Client: The target is a four helix bundle protein from Bacteroidota, possibly one domain of a longer chain. Its sequence is: MRKELENRLIEFSIQIFELSKVVEKDYFETYLLNQLMRSSASAALNYGEAQGAESKKDFIHKVSLVLKELRESNVNLKILAKTGSVSDQSLMEKASEESKQLVSIFYRTAQTAKKNQGN
The binder is a nanobody, numbered straight along the chain. The starting sequence is: QVQLQESGGGLVQAGGSLRLSCAASGSNFIFKLMDWDRQAPGKQRELVATIDTNGNALYADSVKGRFTISRDNAKNTVYLQMNSLKPEDTAVYYCNALYEDDDGEFYDYWGQGTQVTVSS

Computed backbone of the complex, before any changes:
Amino acid sequence: MRKELENRLIEFSIQIFELSKVVEKDYFETYLLNQLMRSSASAALNYGEAQGAESKKDFIHKVSLVLKELRESNVNLKILAKTGSVSDQSLMEKASEESKQLVSIFYRTAQTAKKNQGN
Amino acid sequence: QVQLQESGGGLVQAGGSLRLSCAASGSNFIFKLMDWDRQAPGKQRELVATIDTNGNALYADSVKGRFTISRDNAKNTVYLQMNSLKPEDTAVYYCNALYEDDDGEFYDYWGQGTQVTVSS
Repeated sequence: MRKELENRLIEFSIQIFELSKVVEKDYFETYLLNQLMRSSASAALNYGEAQGAESKKDFIHKVSLVLKELRESNVNLKILAKTGSVSDQSLMEKASEESKQLVSIFYRTAQTAKKNQGN
Repeated sequence: QVQLQESGGGLVQAGGSLRLSCAASGSNFIFKLMDWDRQAPGKQRELVATIDTNGNALYADSVKGRFTISRDNAKNTVYLQMNSLKPEDTAVYYCNALYEDDDGEFYDYWGQGTQVTVSS
């Protein structure tokens, strides 16, 4: 499961990269895309680091950072969608849906890790 | 009030199969995720399989290729087909359903668990 989730986060970053190619880029859209590329990549990087966590508490912290970056990515995608600047609605919908699914999965991952910590 | 009820657990010989079911009642929610966890005595709770609304599934490495998760959204029911069972699969299996409301808030619901025992 952990390796599949890491790959899914990496592929999400690639979806964001591909999405950036179909956005009409003015100042605001460029700002949004830069932040989106940062947050999606950071989610993958933080989960990669969680694989080497020193403790259950350290793992929970790192997974919580993954969740934070994914929630930021999800909100960013909502804003981008409302700009009307995306020319490929299929890519927009796929990225938005994947961000929502990833948020749910990492919320659940954090909850299971917390149960194992005993509270 | 949402309630989750697991069924289909029991005693089976190694190499055998079981099919777990978990039905959610008390709501018309479409759950964002439905999962199976397990916990053996003295061991940590393990996420076994998860399935989203589109049918995309993830599996623990220990069960991949042997277990299949599926869901019926119309019945609010999740299933776990467990094949090629091993003694190390012996555990209490718990169903979970995750709801996300319109504001993005998550609500977890858990079943009481069903015992699966695999004899050698």
Where does it sit?

Consultant: Mostly on helical residues of the target, from L5 and R8 across R71, N74 and K78 to the stretch from E97 to N116, plus M1 in a loop. The site mixes greasy patches, such as I105 and V103, with many positive charges. In the starting design, L33, L98 and F106 cover the target's S104, I105, V103 and Y107, L58 reaches M1, E4 and I105, and D35 and D37 pair with R108. All of this is computed: a prediction model's view of the interface, not a laboratory assay, supplies both the structures and the verdicts.

Client: The first candidate is L33S/L58F/F106L, one mutation in each CDR. Keep or toss, binding-wise?

Consultant: Toss; predicted binding worsens by a wide margin. In the template, L33 rests on S104 and I105, L58 on M1, E4 and I105, and F106 on V103, S104 and Y107. The model finds no binding arrangement it trusts for the candidate, so there are no new contacts to read. Serine at 33 gives up greasy surface, a plausible part of the loss, but the three mutations can't be separated.

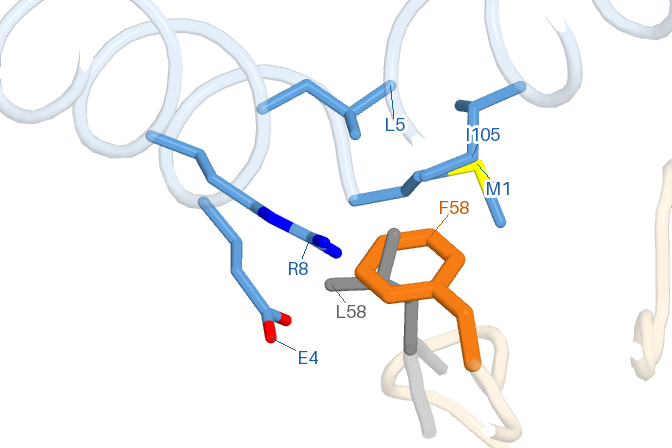
Close-up of L58F, with the old side chain gray, the new one orange, and target residues M1, E4, L5, R8 and I105 blue. In every panel, a dashed line is a polar contact in that particular model; some don't hold up in repeat predictions, and the text doesn't count them.

Client: Assume G104D, in CDR3, is introduced alone. Is binding to the target predicted to drop?

Consultant: No, it's predicted to stay about level. G104 has only a marginal contact with the target's R71. D104 forms a salt bridge with K78, as opposite charges allow, yet that adds little overall in this model. The template remains the starting design.

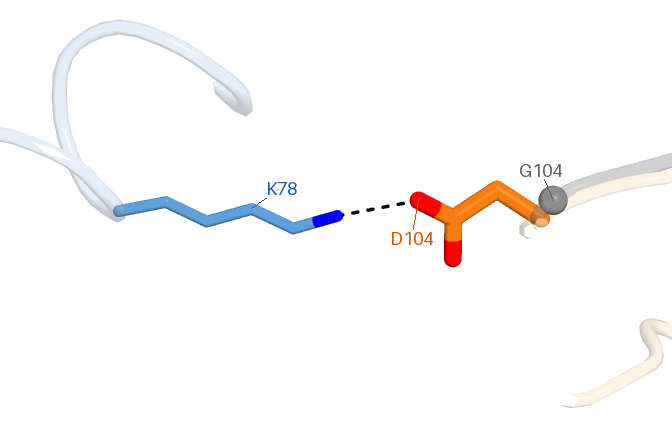
Close-up of G104D, with target residue K78.

Client: Can I order L33F/D52N, in CDR1 and CDR2, without worrying about losing binding?

Consultant: No, a large drop is predicted. L33 packs against S104 and I105, and D52 against Q101. Again the model settles on no trustworthy pose, so the new contacts are unknown. Phenylalanine is still greasy but bulkier than leucine, so size may be the difficulty at 33. D52N removes a charge at the same time, and its share is unclear.

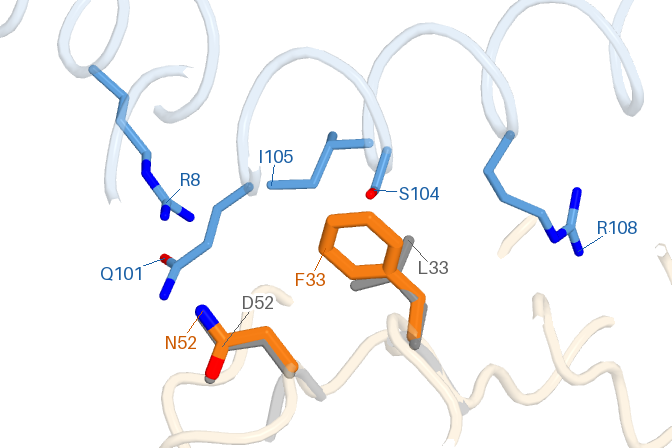
Close-up of L33F and D52N, the variant laid onto the earlier design's pose, with target residues R8, Q101, S104, I105 and R108.

Client: K32S swaps a CDR1 lysine for a small polar residue. Keep or toss?

Consultant: Keep; binding is predicted to improve. K32 only grazes the target's K100 and S104, while S32 hydrogen-bonds to S104. Removing a positive charge near K100 probably helps. The gain comes despite losses elsewhere: R45 no longer packs on K115 or makes its backbone hydrogen bond to N116, and L58 leaves I105. T53 picks up a hydrogen bond to E97. K32S joins the template.

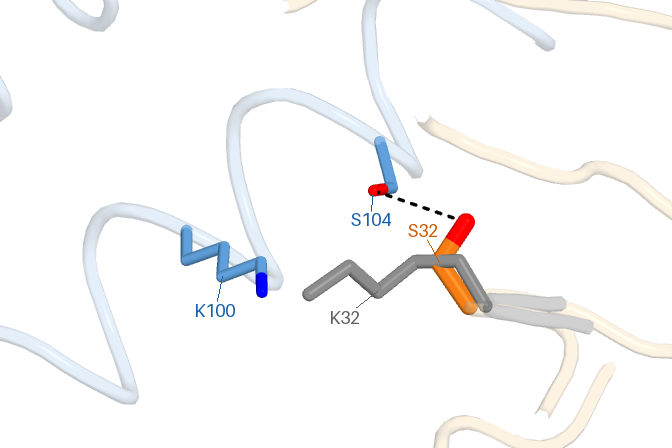
Close-up of K32S, with target residues K100 and S104.

Client: Assume N54Y/L98E/F106Q is introduced, one mutation in CDR2 and two in CDR3. Is binding predicted to drop?

Consultant: Yes, and the predicted drop is large. N54 has slight contact with E97 and Q101, L98 packs on S104 and Y107, and F106 covers V103, S104 and Y107. No dependable pose emerges for the candidate. Two greasy side chains become a charged one and a polar one, which likely suits V103 and Y107 poorly, though N54Y may contribute too.

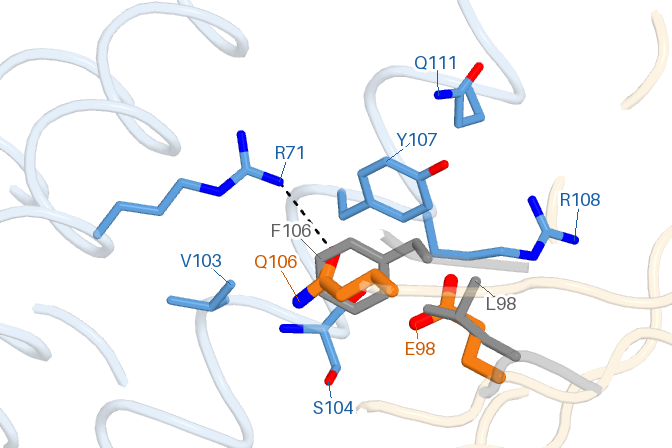
Close-up of F106Q and L98E, with target residues R71, V103, S104, Y107, R108 and Q111.

Client: Next is T53S/N56S/E100Y, two CDR2 mutations and one in CDR3. Can I order it without worrying about losing binding?

Consultant: Yes, binding should improve, according to the model. T53 hydrogen-bonds to E97 and Q101, and S53 keeps only the bond to Q101. Residue 56 grazes R8 before and after. E100 touches K100 and S104 lightly, whereas Y100 packs on K100 and V103. The larger aromatic surface is a reasonable explanation, but the three mutations arrive together. Nearby, D102 gains a salt bridge with K100 and a backbone hydrogen bond to K78, while F106 loses S104. All three mutations enter the template.

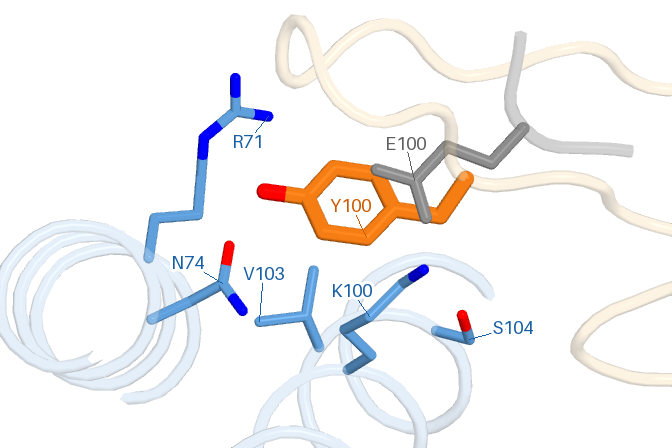
Close-up of E100Y, with target residues R71, N74, K100, V103 and S104.

Client: N54Y returns with different partners in N54Y/L58T/L98M, across CDR2 and CDR3. Keep or toss?

Consultant: Toss; binding is predicted to worsen greatly. The contacts don't explain why. Y54 packs on E97 and Q101, where N54 only brushed them, and hydrogen-bonds to E98, including its backbone. T58 still touches M1, as L58 did, and M98 keeps S104 and Y107 while adding R108. R45 does lose its backbone hydrogen bond to N116. Threonine's smaller, more polar side chain at 58 is one suspect, but nothing isolates it.

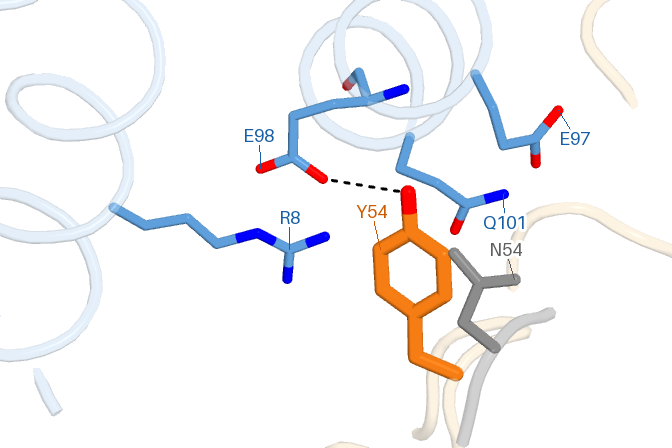
Close-up of N54Y, with target residues R8, E97, E98 and Q101.

Client: Assume D52L/G104D is introduced, pairing a CDR2 mutation with the CDR3 one seen earlier. Is binding predicted to drop?

Consultant: No, it's predicted to rise. D52 gives up a salt bridge with R8, but L52 keeps Q101 and adds I105, a greasy partner that suits leucine. G104 makes a backbone hydrogen bond to R71, and D104 replaces it with a salt bridge to the same residue. L58 also gains L5 and I105, and N54 hydrogen-bonds to Q101, while S53 loses its bond to Q101 and N96 its bond to R108. G104D was roughly neutral alone in the starting design, so D52L may matter more, but the pair isn't separated here. Both join the template.

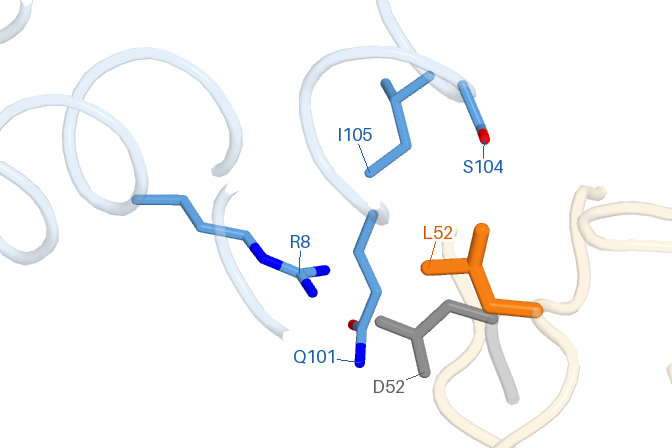
Close-up of D52L, with target residues R8, Q101, S104 and I105.

Client: N54D/Y100E/D104E puts acidic residues at three CDR positions. Can I order it without worrying about losing binding?

Consultant: No, binding likely drops. N54's hydrogen bond to Q101 fades to a light touch on R8 and Q101. Y100 hydrogen-bonds to N74 and packs on V103, and E100 loses both, only grazing K100 and S104. E104 pairs with K78 instead of R71. L33 also leaves I105, and D102 loses its backbone bond to K78. Losing the aromatic ring at 100 is a likely contributor, though the three mutations can't be told apart.

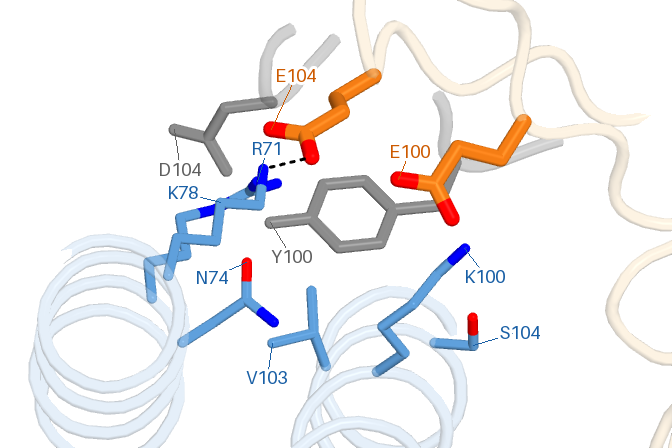
Close-up of Y100E and D104E, with target residues R71, N74, K78, K100, V103 and S104.

Client: F29V/M34L/Y100E combines two CDR1 mutations with that same glutamate. Keep or toss?

Consultant: Toss; a large loss of binding is predicted. Residues 29 and 34 have no lasting target contact before or after. Y100 again loses N74 and V103, and E100 finds nothing steady in return. L58 also leaves L5, and W110 leaves Q111. The glutamate is a plausible culprit, but F29V and M34L could disturb the binder itself, which contacts wouldn't show.

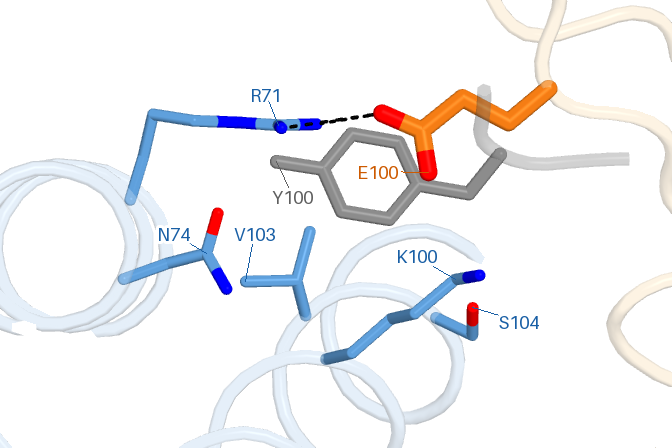
Close-up of Y100E, with target residues R71, N74, K100, V103 and S104.

Client: Assume N28S, near the start of CDR1, is introduced alone. Is binding predicted to drop?

Consultant: No, it's predicted to stay about level. Neither N28 nor S28 has a steady contact with the target, so a small polar swap there would be expected to change little. The template doesn't change.

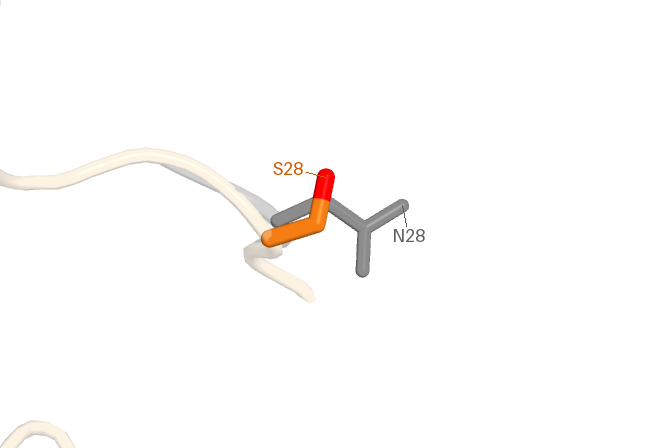
Close-up of N28S, with no target residue close enough to be drawn.

Client: L52N/Y59S/Y100F covers two CDR2 positions and one in CDR3. Can I order it without worrying about losing binding?

Consultant: No, binding is predicted to drop. L52 packs on Q101 and I105, while N52 keeps Q101, loses I105 and gains a hydrogen bond to R8. Residue 59 has only faint contact either way. F100 loses the hydrogen bond to N74 but holds V103 and adds K100. D104 loses its salt bridge with R71, and L58 leaves I105. Polar asparagine suits greasy I105 less well, a likely factor, but the mutations came as a set.

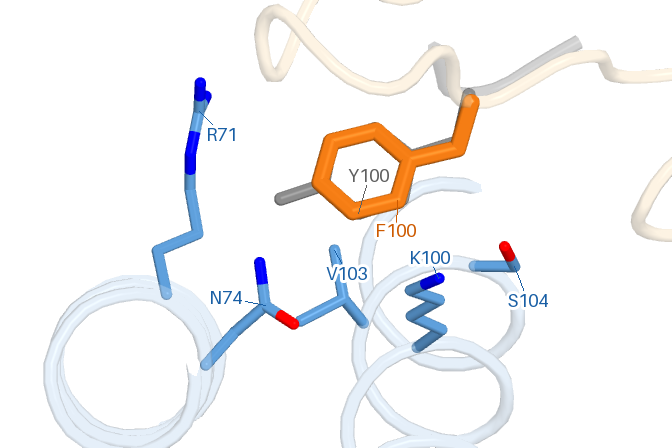
Close-up of Y100F, with target residues R71, N74, K100, V103 and S104.

Client: N28S comes back with a CDR2 and a CDR3 mutation in N28S/A57T/Y109W. Keep or toss?

Consultant: Keep; binding is predicted to improve. The contacts offer little explanation, because none of the three positions steadily touches the target before or after. N96 regains a hydrogen bond to R108, and W110 loses Q111. N28S alone was about neutral, so the gain may lie with A57T, Y109W or the combination. All three mutations enter the template.

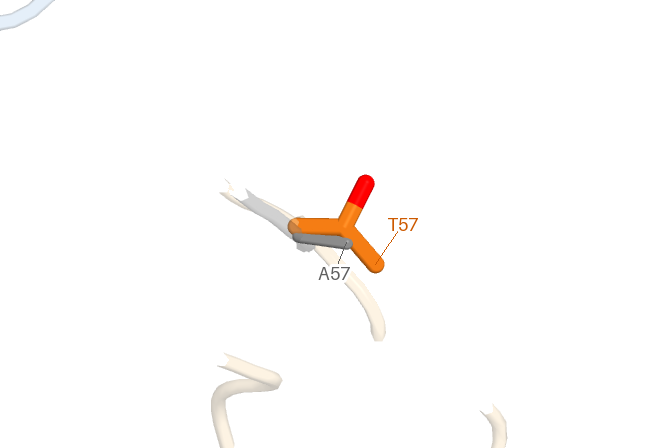
Close-up of A57T, with no target residue close enough to be drawn.

Client: Assume L33I/F106S is introduced, in CDR1 and CDR3. Is binding predicted to drop?

Consultant: Yes, predicted to drop sharply. L33 packs on S104, I105 and R108, and I33 loses R108. F106 covers R71, V103 and Y107, while S106 keeps only Y107, now with a hydrogen bond. R45 leaves K115, and Y100 loses its bond to N74. Small, polar serine probably leaves V103 poorly covered, but L33I may share the blame.

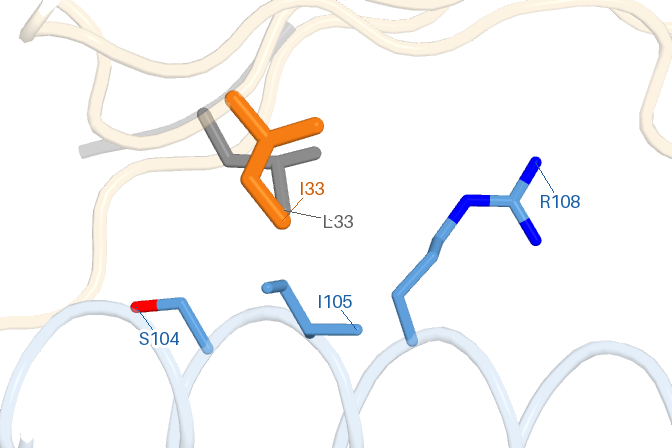
Close-up of L33I, with target residues S104, I105 and R108.

Client: Y100F now stands alone. Can I order it without worrying about losing binding?

Consultant: Yes, binding should hold about steady, by prediction. F100 loses the hydrogen bond to N74 but still packs on V103. D104 shifts its salt bridge from R71 to K78 and hydrogen-bonds to N74. The aromatic ring seems to matter more here than the hydroxyl. The template keeps Y100.

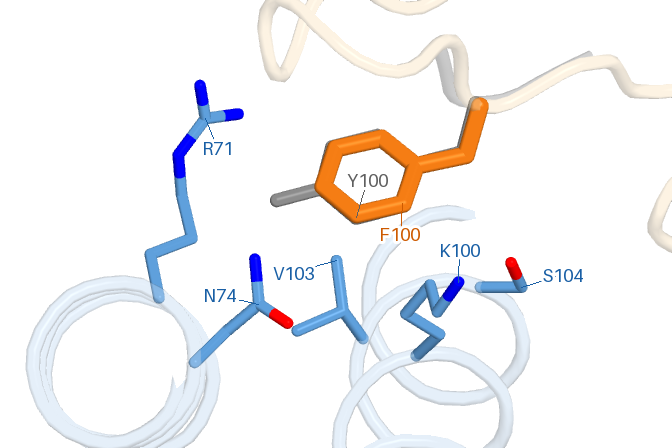
Close-up of Y100F, with target residues R71, N74, K100, V103 and S104.

Client: L58F/Y100W/F106V changes the size of three greasy or aromatic residues. Keep or toss?

Consultant: Toss; binding is predicted to worsen substantially. F58 keeps L5 and I105 and adds E4 and R8. W100 keeps V103 and adds K100 and packing on N74, but loses the hydrogen bond there. V106 retains only Y107, losing R71 and V103. More contacts at two positions don't rescue the candidate. Poor fit of the bulkier side chains is possible, but the contacts don't settle it.

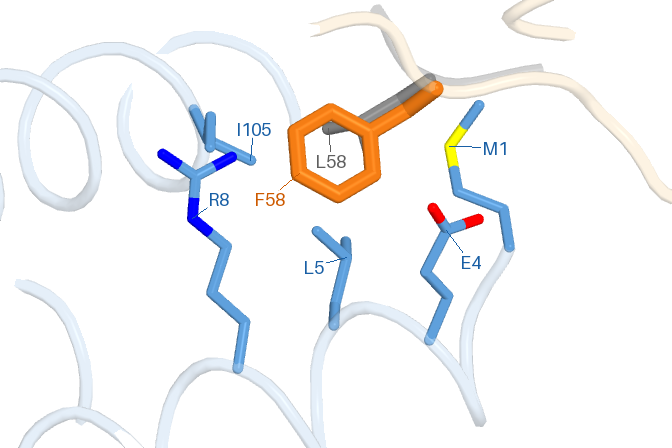
Close-up of L58F, with target residues M1, E4, L5, R8 and I105.

Client: Assume F106I, in CDR3, is introduced alone. Is binding predicted to drop?

Consultant: No, it's predicted to stay about level. I106 keeps Y107 but loses R71 and V103. L98 adds packing on R108, and D104 moves its salt bridge from R71 to K78. A fairly large greasy side chain appears sufficient here, even without the ring. The template is unchanged.

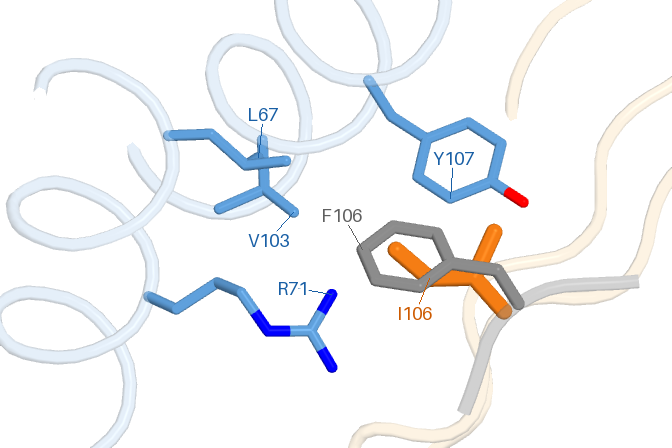
Close-up of F106I, with target residues L67, R71, V103 and Y107.

Client: Last, S32A/L58V/Y100L trims one position in each CDR. Can I order it without worrying about losing binding?

Consultant: No, binding likely drops. Residue 32 has only faint contact before and after. V58 keeps L5 and gains M1 but loses I105. L100 loses N74 and V103, barely touching S104. New hydrogen bonds from S56 to R8 and between the backbones of Y59 and M1 don't make up for it. Losing the ring at 100 is a likely factor, though not an isolated one.

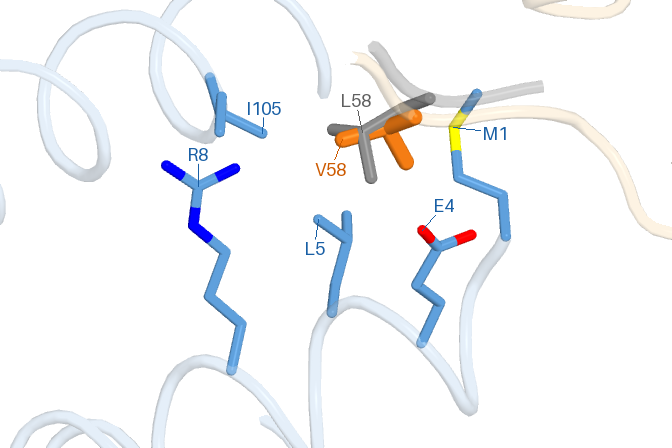
Close-up of L58V, with target residues M1, E4, L5, R8 and I105.

Client: So which design finishes best?

Consultant: The template from N28S/A57T/Y109W, which also carries K32S, D52L, T53S, N56S, E100Y and G104D. It is predicted to bind far better than the starting design, with a confident modelled interface. Its sequence is: QVQLQESGGGLVQAGGSLRLSCAASGSSFIFSLMDWDRQAPGKQRELVATILSNGSTLYADSVKGRFTISRDNAKNTVYLQMNSLKPEDTAVYYCNALYYDDDDEFYDWWGQGTQVTVSS

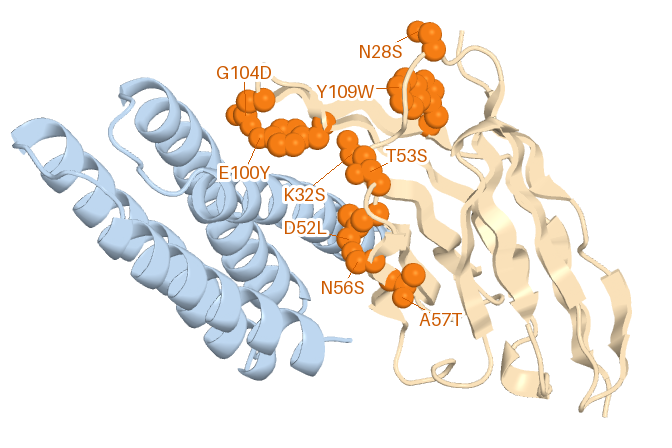
The whole final complex, with the target pale blue, the binder pale orange, and the side chains that differ from the start shown as orange spheres.

Client: What does this target want from a binder?

Consultant: The predictions favor a greasy center with charges placed around it. Keep leucine at 33, 58 and 98, facing I105, L5, S104 and Y107: every candidate that changes one of them is predicted to lose binding, though always alongside other mutations. At 106, use a large greasy residue. Phenylalanine and isoleucine score alike, while sets with serine or glutamine there do badly. Sets with leucine or valine do too, but their partners cloud the picture.

At 100, favor an aromatic ring against V103. Tyrosine and phenylalanine look equivalent, both sets returning to glutamate lose, and tryptophan and leucine appear only in losing sets. At 52, leucine reaching I105 looks favorable, though it was never tested alone.

The target's positive charges call for acidic partners. D35 and D37 pair with R108, and D104 can serve R71 or K78, though G104D alone changed little. K64 pairs with the target's E4. D35, D37 and K64 were never varied, so their value is inferred from contacts alone. At 32, avoid lysine near K100; serine is predicted to be better.

Finally, don't judge by contacts alone. N54Y gains several in a set that loses badly, while A57T and Y109W arrive in a winning set without touching the target.